# Tuning a nanobody against UPF0102 protein GX955_03260

Target, UPF0102 protein GX955_03260 from Treponema sp.: MQKLKSTPLSTSEKGKKGEERAVRYLVEKNYEILEQNWRTRKGEIDIIAKQDECIIFVEVKTIPKGNIDTLSRLLDKQKQEKILKTAKYYLENNRQYSNYYIRFDVLVMGLASLEEVYHIENAFLE

Starting nanobody: DVQLVESGGGLVQPGGSLRLSCAASESRFYIYAFAWYRQGPGEQRELVAVINSSDSTLYADSVKGRFTISRDNAKNMVYLLMSNLRPEDTAVYYCNRGWGGPWGQGTQVTVSS

A model of the two together, with the target as the first chain:
């Protein structure tokens, strides 16, 4: 059996385009981008941003054109727990933010238009 | 330690309307997004509508044009106005802050055939 070299570029491209657009949205709203795709042994965070005295940990969710039913199960408890642990690790290594508020947001991408971003502030509990 | 209490469910005829209410014990209610979910018999819980802290809304395709989510930050209330109800809207409806629980008891909506 010959090796198959093709990779689903559309999957990787959709994720990358969604994150690039999320970054532009945040910059347009005067967020400072601190990190993108920040990976550690404890997990990963799609975007880490700052606004005023708040550090915002952002999960980017790109949905196919259609209804929002696909969002019902995208951010399970295990993913939330990993995000929380990873955020704690980030803050332990960035003590300049020890007096900042923290927030966990979701940006929903891939709605009806290229410009449409749905921002959910404080999307889940610490 | 937030508590969300749903109410307003009941038995209604097809084509009828109901308004569901969600009372939140939350000191900073206005900074959070809220969502309504529903779970029909033998089904998994599904997202119905979302309202974010800026009052922007999203709806499942199955309810667009029939359901309206809203919030009252002064009263710490989230609402779901359901119009033109159908038998397939029969479910327990839950209000939630963000994703993934904890879940309250919900409120039963039954649309008679």
């Amino acid at each position: 059996m010959q090796k198959l070299k093709s990779t689903p570029l559309s999957t990787s491209e959709k994720g990358k385009k969604g994150e690039e657009r999320a970054v532009r949205y945040l910059v347009e709203k005067n967020y400072e981008i601190l990190e993108q795709n920040w990976r550690t042994r404890k997990g990963e965070i799609d975007i880490i941003a700052k606004q005023d005295e708040c550090i915002i940990f952002v999960e980017v969710k790109t949905i196919p054109k259609g209804n929002i039913d696909t969002l019902s199960r995208l951010l399970d408890k295990q993913k939330q727990e990993k995000i929380l642990k990873t955020a704690k690790y980030y803050l332990e290594n960035n003590r300049q933010y020890s007096n900042y508020y923290i927030r966990f947001d979701v940006l929903v991408m891939g709605l009806a238009s290229l410009e449409e971003v749905y921002h959910i502030e404080n999307a889940f509990l610490e | 330690d937030v508590q969300l209490v749903e109410s307003g469910g009941g038995l209604v005829q097809p084509g009828g309307s109901l308004r569901l209410s969600c009372a939140a014990s939350e000191s900073r209610f206005y900074i959070y997004a809220f969502a309504w979910y529903r779970q029909g018999p033998g089904e998994q819980r599904e997202l119905v509508a979302v309202i974010n802290s800026s009052d922007s809304t999203l709806y499942a395709d199955s309810v667009k044009g029939r359901f309206t989510i809203s919030r009252d930050n002064a009263k710490n209330m989230v609402y779901l106005l359901m119009s033109n109800l159908r038998p397939e809207d029969t479910a327990v409806y839950y209000c939630n802050r963000g994703w993934g629980g904890p879940w309250g008891q919900g409120t039963q909506v039954t649309v008679s055939s």

The site combines target helix residues (I68, D69, L71, S72, Q80), strand residues (V106, Y118, H119, I120) and loop residues (including L74, L75, E121 to A123 and L125). Initially, the nanobody's CDR1 meets target N122, CDR2 lies along target Y118 to E121, framework L47 touches the helix, and CDR3's W99 nestles among target L71, L75 and I120.

All structures and outcomes here are computational predictions, not assay results. Numbering is sequential along each chain rather than by an antibody scheme, and residues not marked as the target's are the nanobody's.

## A33G/L58P

Q: True or false: A33G/L58P and the starting design are predicted to bind about equally.

A: False; the mutant is predicted to bind far worse. In CDR2, L58 rests against target I68, L111 and Y118, whereas proline only grazes target Y118 and H119. Glycine at CDR1 position 33 gives up light contact with target I120 and E121, and the pose shifts. Lost hydrophobic packing is a plausible cause, though either change could contribute.

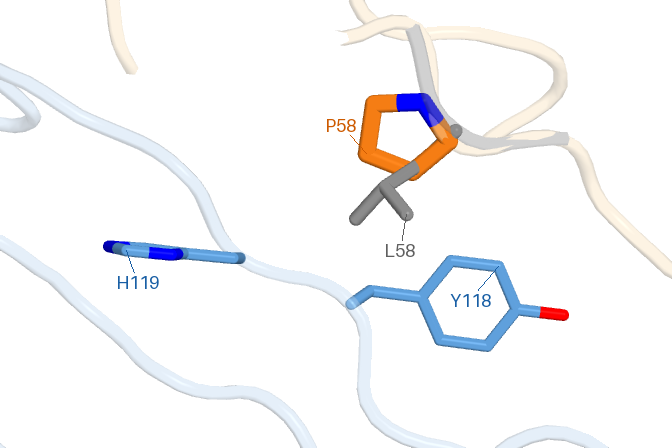
L58P near target Y118 and H119, with the old binder laid onto the new pose (old side chain gray, new orange, target residues blue). The close-ups each come from a single predicted structure, whose polar contacts are dashed; the text counts only contacts that most of the models share.

## Y32L

Q: How would you describe the predicted impact of Y32L on binding?

A: Positive. In CDR1, tyrosine lies against polar target N122, while leucine meets target L125, probably a better hydrophobic match. Elsewhere, Y37 gains contact with target S72, L47's backbone hydrogen bond moves from target S72 to D69, and W99 loses its bond to the target L71 backbone. This becomes the best design so far.

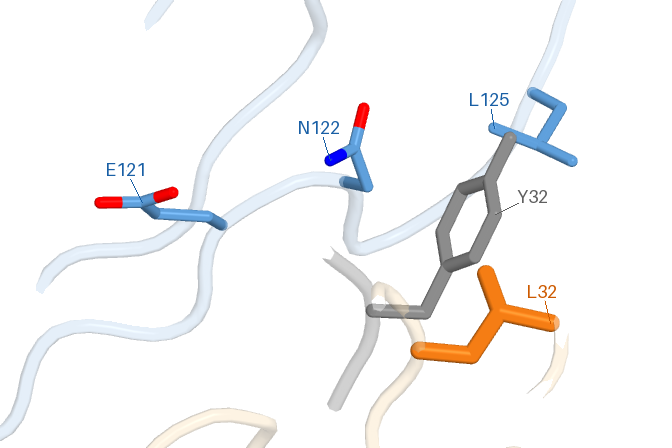
Y32L with target E121, N122 and L125.

## S54R/G101D

Q: Does S54R/G101D lose predicted affinity?

A: No, it gains. In CDR2, S54 has no lasting contact, but arginine forms a salt bridge with target E121. CDR3 position 101 stays clear of the target, while R97 gains hydrogen bonds to the backbone of target N122 and A123. The charge pairing is the likeliest explanation, although untested alone. Both changes carry forward.

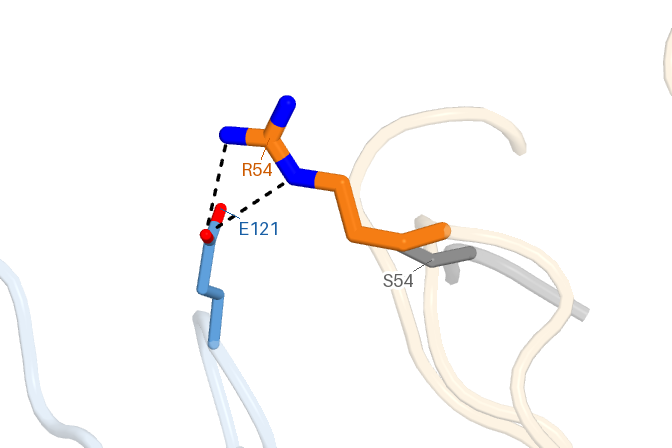
S54R with target E121.

## R54Y/T57L

Q: True or false: R54Y/T57L should bind about as well as the best design so far.

A: False; predicted binding is far worse. Tyrosine touches and hydrogen-bonds to target E121 but cannot replace the salt bridge. CDR2 position 57 only brushes target Y118 with either side chain, so the missing positive charge is the main suspect.

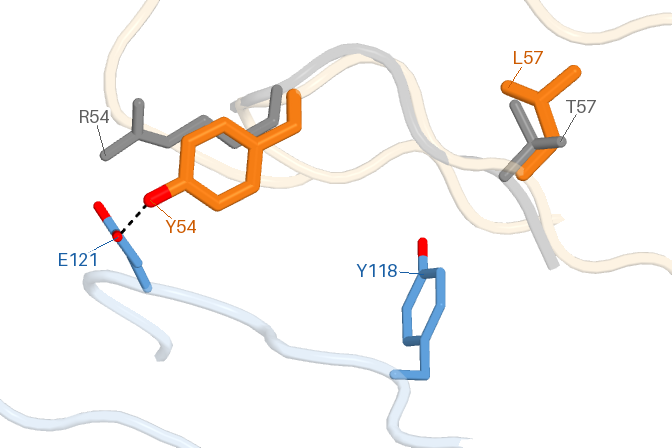
R54Y/T57L with target Y118 and E121.

## S56E/D101E

Q: What is the expected impact of S56E/D101E on binding?

A: Negligible, so neither change is kept. In CDR2, E56 retains serine's backbone hydrogen bond to target Y118 and adds some packing there. Position 101 still has no steady contact, and R97's bond to target N122 disappears at no evident cost.

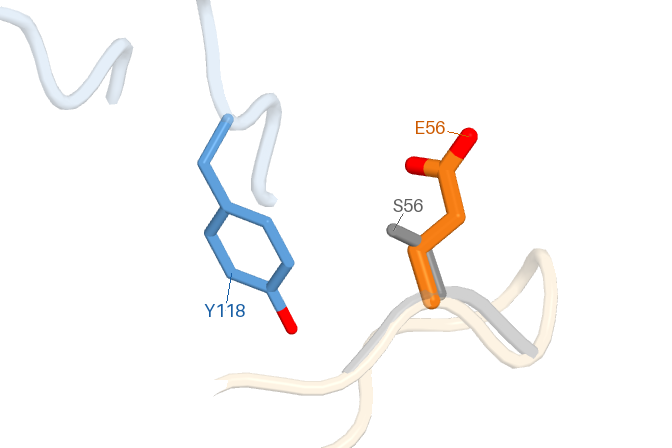
S56E with target Y118.

## S56N

Q: Is S56N predicted to lose affinity?

A: No, affinity is about preserved, and S56 stays. Asparagine also keeps the bond to target Y118 and leans against that residue. A bond made through the backbone probably leaves the side chain some freedom.

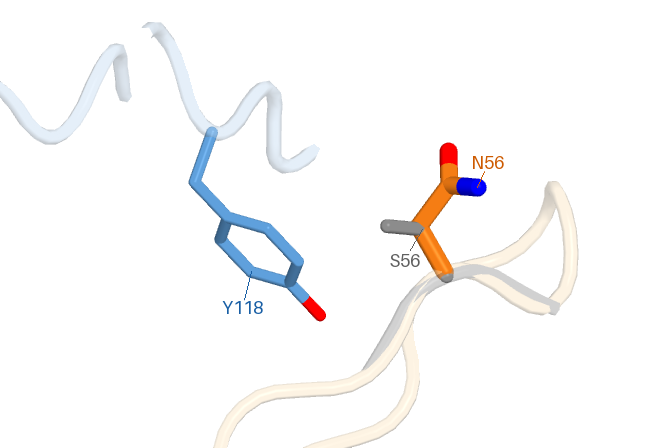
S56N with target Y118.

## R97P

Q: True or false: R97P and the best design so far have similar predicted affinity.

A: True, and the change is not adopted. In CDR3, arginine hydrogen-bonds to the backbone of target N122 and A123, while proline merely skims target A123. Those bonds appear dispensable, perhaps because water serves these polar groups about as well.

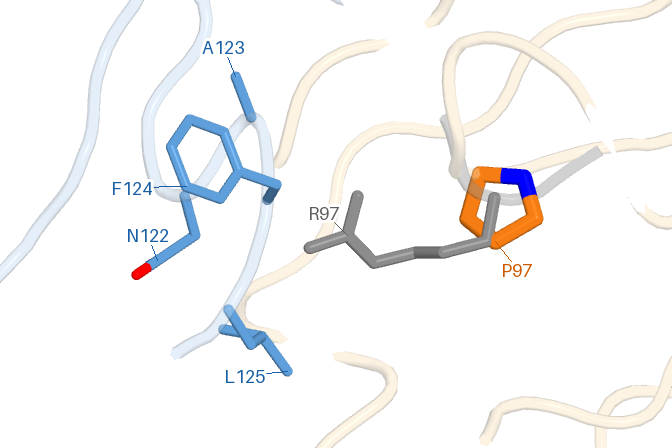
R97P with target N122, A123, F124 and L125.

## R54E/S56W

Q: How is R54E/S56W expected to affect binding?

A: Very negatively. The salt bridge gives way to a glutamate close to the equally negative target E121. W56 keeps the backbone bond and lies against target Y118, while R97 loses its bond to target A123. Charge repulsion is the likely problem, though tryptophan's bulk may contribute.

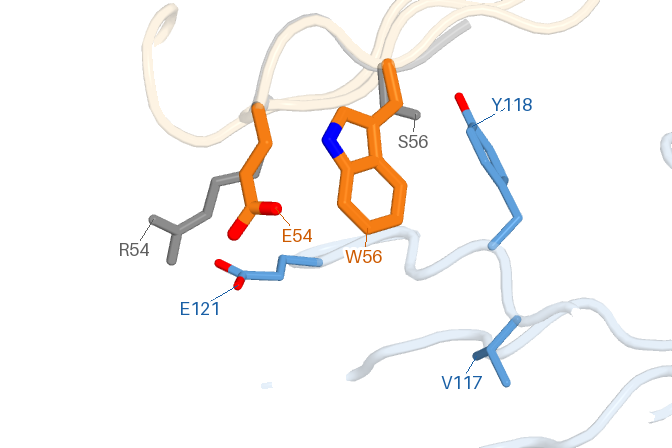
R54E/S56W with target V117, Y118 and E121.

## R28D/S56E

Q: Does R28D/S56E lose affinity in the prediction?

A: Yes, a great deal. In CDR1, R28 lightly touches target L125, and aspartate makes no steady contact. E56 keeps its backbone bond to target Y118, while R97 loses its bond to target A123. Since S56E is tolerated alongside D101E, suspicion falls on R28D, but these small contact losses do not explain so large a drop.

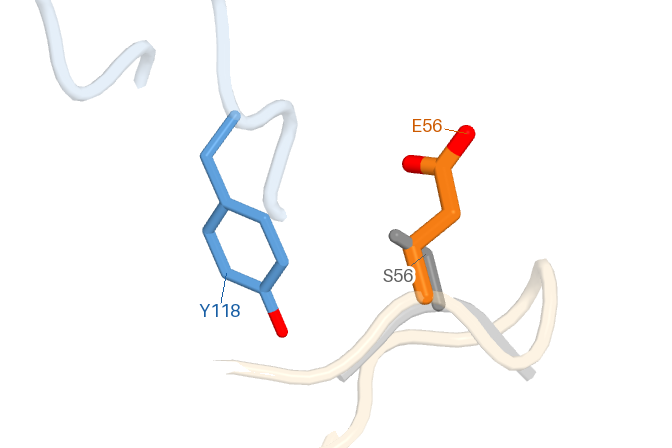
S56E with target Y118.

## S53G

Q: True or false: S53G is predicted to bind about as well as the best design so far.

A: False; it is predicted to bind worse. S53 now only grazes target E121, and glycine loses even that. The contact seems too slight to explain the result; glycine may also loosen the CDR2 turn that presents R54.

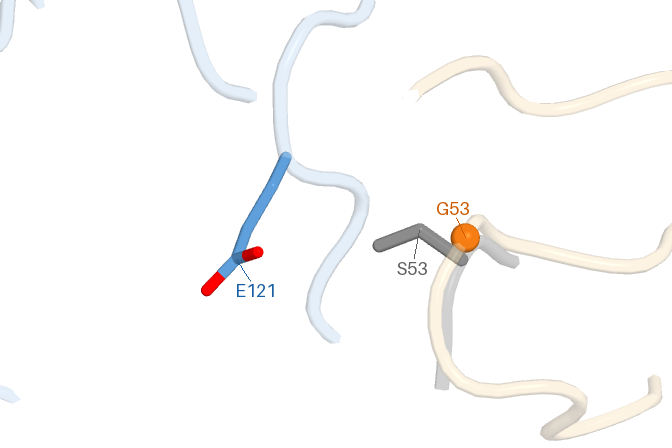
S53G with target E121.

## N52V/L58M

Q: How would you describe the modelled effect of N52V/L58M on binding?

A: Strongly negative, with no reliable pose. In CDR2, N52 lies against target Y118, bonds to it through the backbone, and also hydrogen-bonds to the target H119 backbone. Valine has no polar side chain to offer, and methionine may fit target I68, L111 and Y118 less well than L58. Either could be responsible.

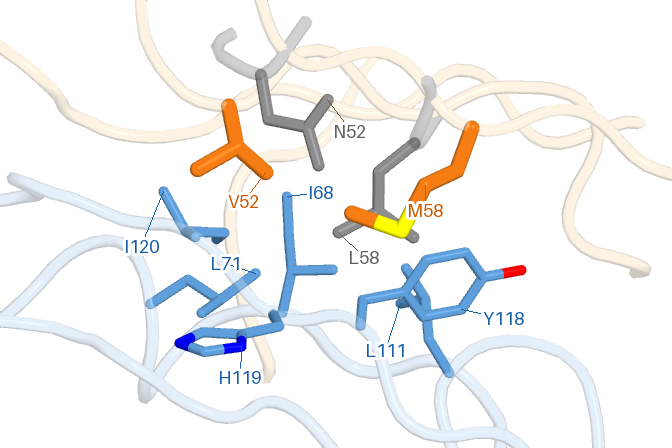
N52V/L58M with target I68, L71, L111 and Y118 to I120.

## N52V/L58W

Q: Is N52V/L58W expected to lose affinity?

A: Yes, heavily, and its placement is again uncertain. Tryptophan could crowd the hydrophobic patch that L58 covers. With two quite different residues at 58 faring similarly, the shared N52V is a reasonable suspect, though not isolated.

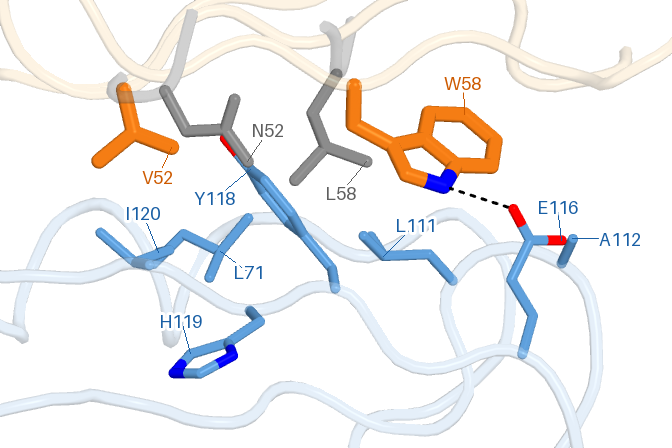
N52V/L58W with target L71, L111 and Y118 to I120.

## N52L/S56E

Q: True or false: N52L/S56E leaves predicted binding about where it is.

A: False; it is far worse, and no dependable pose emerges. Leucine is close to asparagine in size but cannot hydrogen-bond through its side chain. L58 is intact and S56E is tolerated elsewhere, which points to a need for polarity at 52, beside the target strand's backbone.

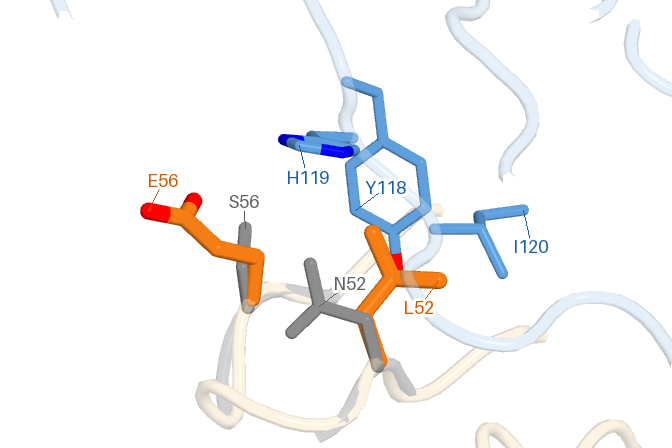
N52L/S56E laid onto the earlier design's pose, with target Y118, H119 and I120.

## Y59I/G98L

Q: What impact is Y59I/G98L predicted to have on binding?

A: A positive one. In CDR3, G98 has no steady contact, whereas leucine reaches target I120. Neighboring W99 gains packing on target L74 and hydrogen bonds to target Q80 and the target L71 backbone. Y37's contact with target S72 and R97's bond to target N122 go, as does E46's like-charge approach to target D69.

CDR2 position 59 only brushes target I68 either way, so the extra hydrophobic burial at 98 is the more likely source of the gain. Both changes join the best design so far.

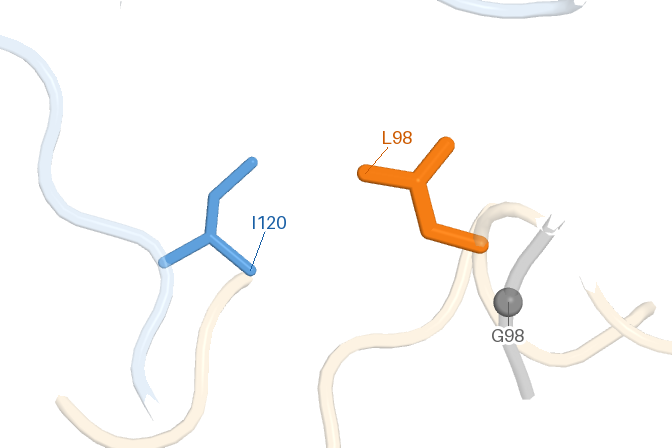
G98L with target I120.

## N52F

Q: Does N52F lose predicted affinity?

A: Yes, by a wide margin. Phenylalanine lies against target Y118 and I120 but loses asparagine's hydrogen bonds to target Y118 and H119. Although L47 gains contact with target S72, I31 loses its backbone bond to target N122, and V50's packing and S56's bond at target Y118 both go. This single change suggests that hydrophobic contact cannot substitute for the hydrogen bonding around N52.

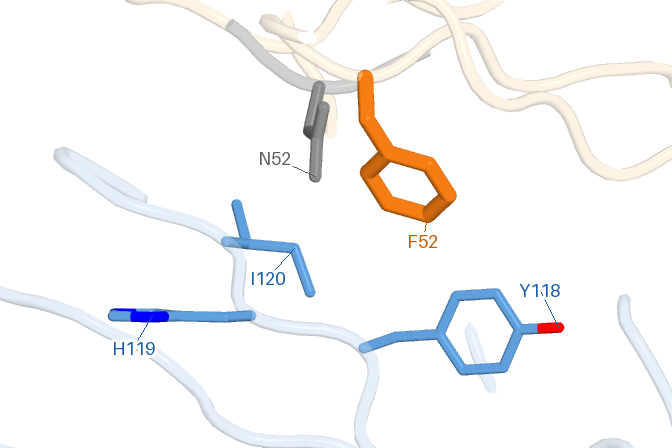
N52F with target Y118, H119 and I120.

## L98I

Q: True or false: L98I and the best design so far are expected to bind about equally.

A: True, so L98 stays. Isoleucine meets target I120 just as leucine does, suggesting that either branching pattern suits this hydrophobic spot.

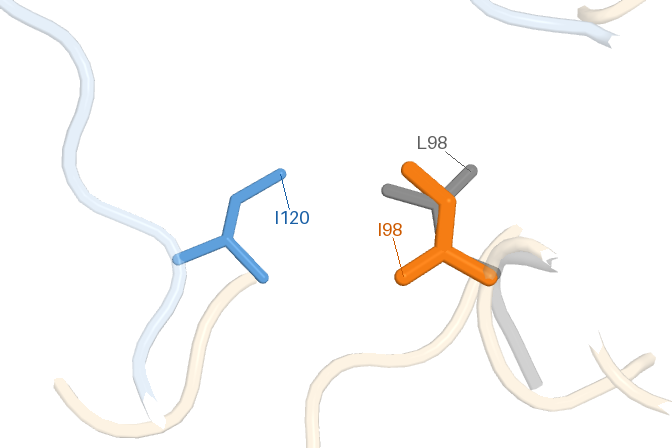
L98I with target I120.

## R28H/L98Q

Q: How would you describe the computed impact of R28H/L98Q on binding?

A: Strongly negative, with no trustworthy pose. In the best design so far, R28 rests on target L125 and L98 on target I120. Histidine is shorter than arginine and mostly uncharged, and glutamine brings a polar amide to a hydrophobic spot. Both are plausible causes, and this mutant cannot separate them.

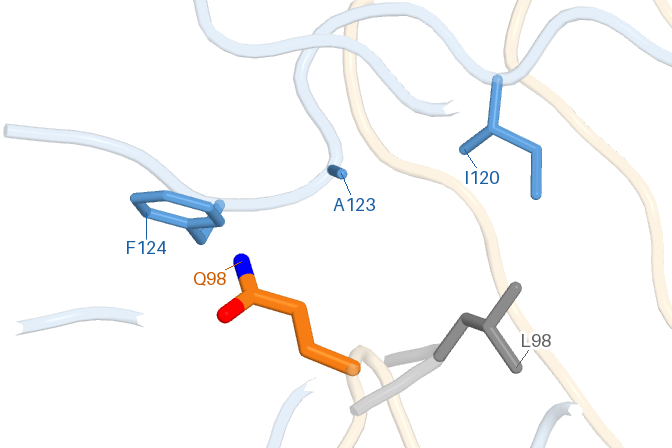
L98Q laid onto the earlier design's pose, with target I120, A123 and F124.

## L32Y/S56P

Q: Is L32Y/S56P predicted to lose affinity?

A: Yes, it is. The restored tyrosine touches target N122 as well as L125, but R28 loses its contact with target L125. P56 keeps its packing and backbone bond at target Y118, while V50's packing and N52's backbone bond there disappear. The drop fits the earlier preference for L32, though proline may also distort CDR2.

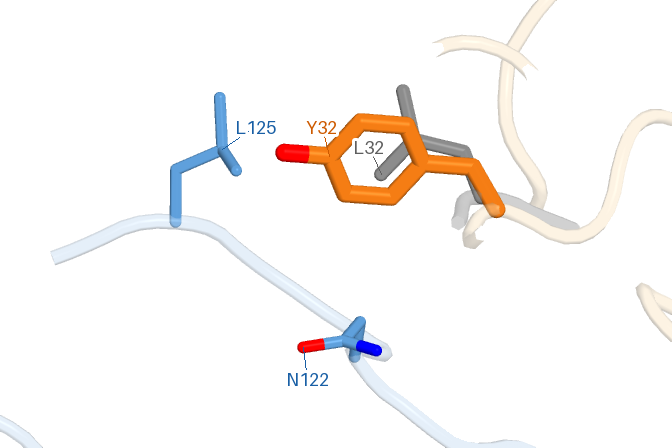
L32Y with target N122 and L125.

## What this target wants from a binder

The best design overall carries Y32L/S54R/Y59I/G98L/G101D. It is predicted to bind far better than the start, with a confidently modelled interface.

Its sequence: DVQLVESGGGLVQPGGSLRLSCAASESRFYILAFAWYRQGPGEQRELVAVINSRDSTLIADSVKGRFTISRDNAKNMVYLLMSNLRPEDTAVYYCNRLWGDPWGQGTQVTVSS

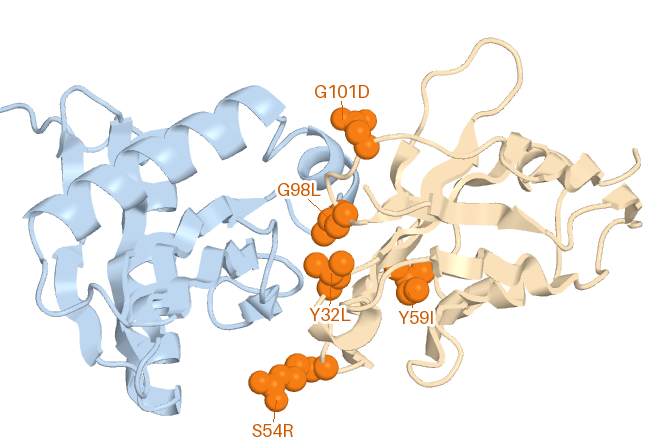
The whole final complex, with the target pale blue, the binder pale orange and side chains that differ from the start as orange spheres.

The predictions favor a polar grip on the target strand. N52 hydrogen-bonds to target Y118 and H119, and a positive R54 pairs with target E121. Position 56 bonds through its backbone and accepts serine, asparagine or, in one pairing, glutamate.

Around this they favor hydrophobic side chains: leucine at 32 for target L125, leucine or isoleucine at 98 for target I120, and L58 for target I68 and Y118. W99 fills the patch that includes target L71, L74, L75, V106 and I120, while I31, L47, V50 and A60 add contacts; none of these five is varied. R28 seems worth keeping, R97's hydrogen bonds look optional, and position 101 makes no steady contact.

The predictions argue against hydrophobic residues at 52 and glycine at 53. On the weaker evidence of paired changes, they also disfavor losing the positive charge at 54, replacing R28 or L58, and putting glutamine at 98.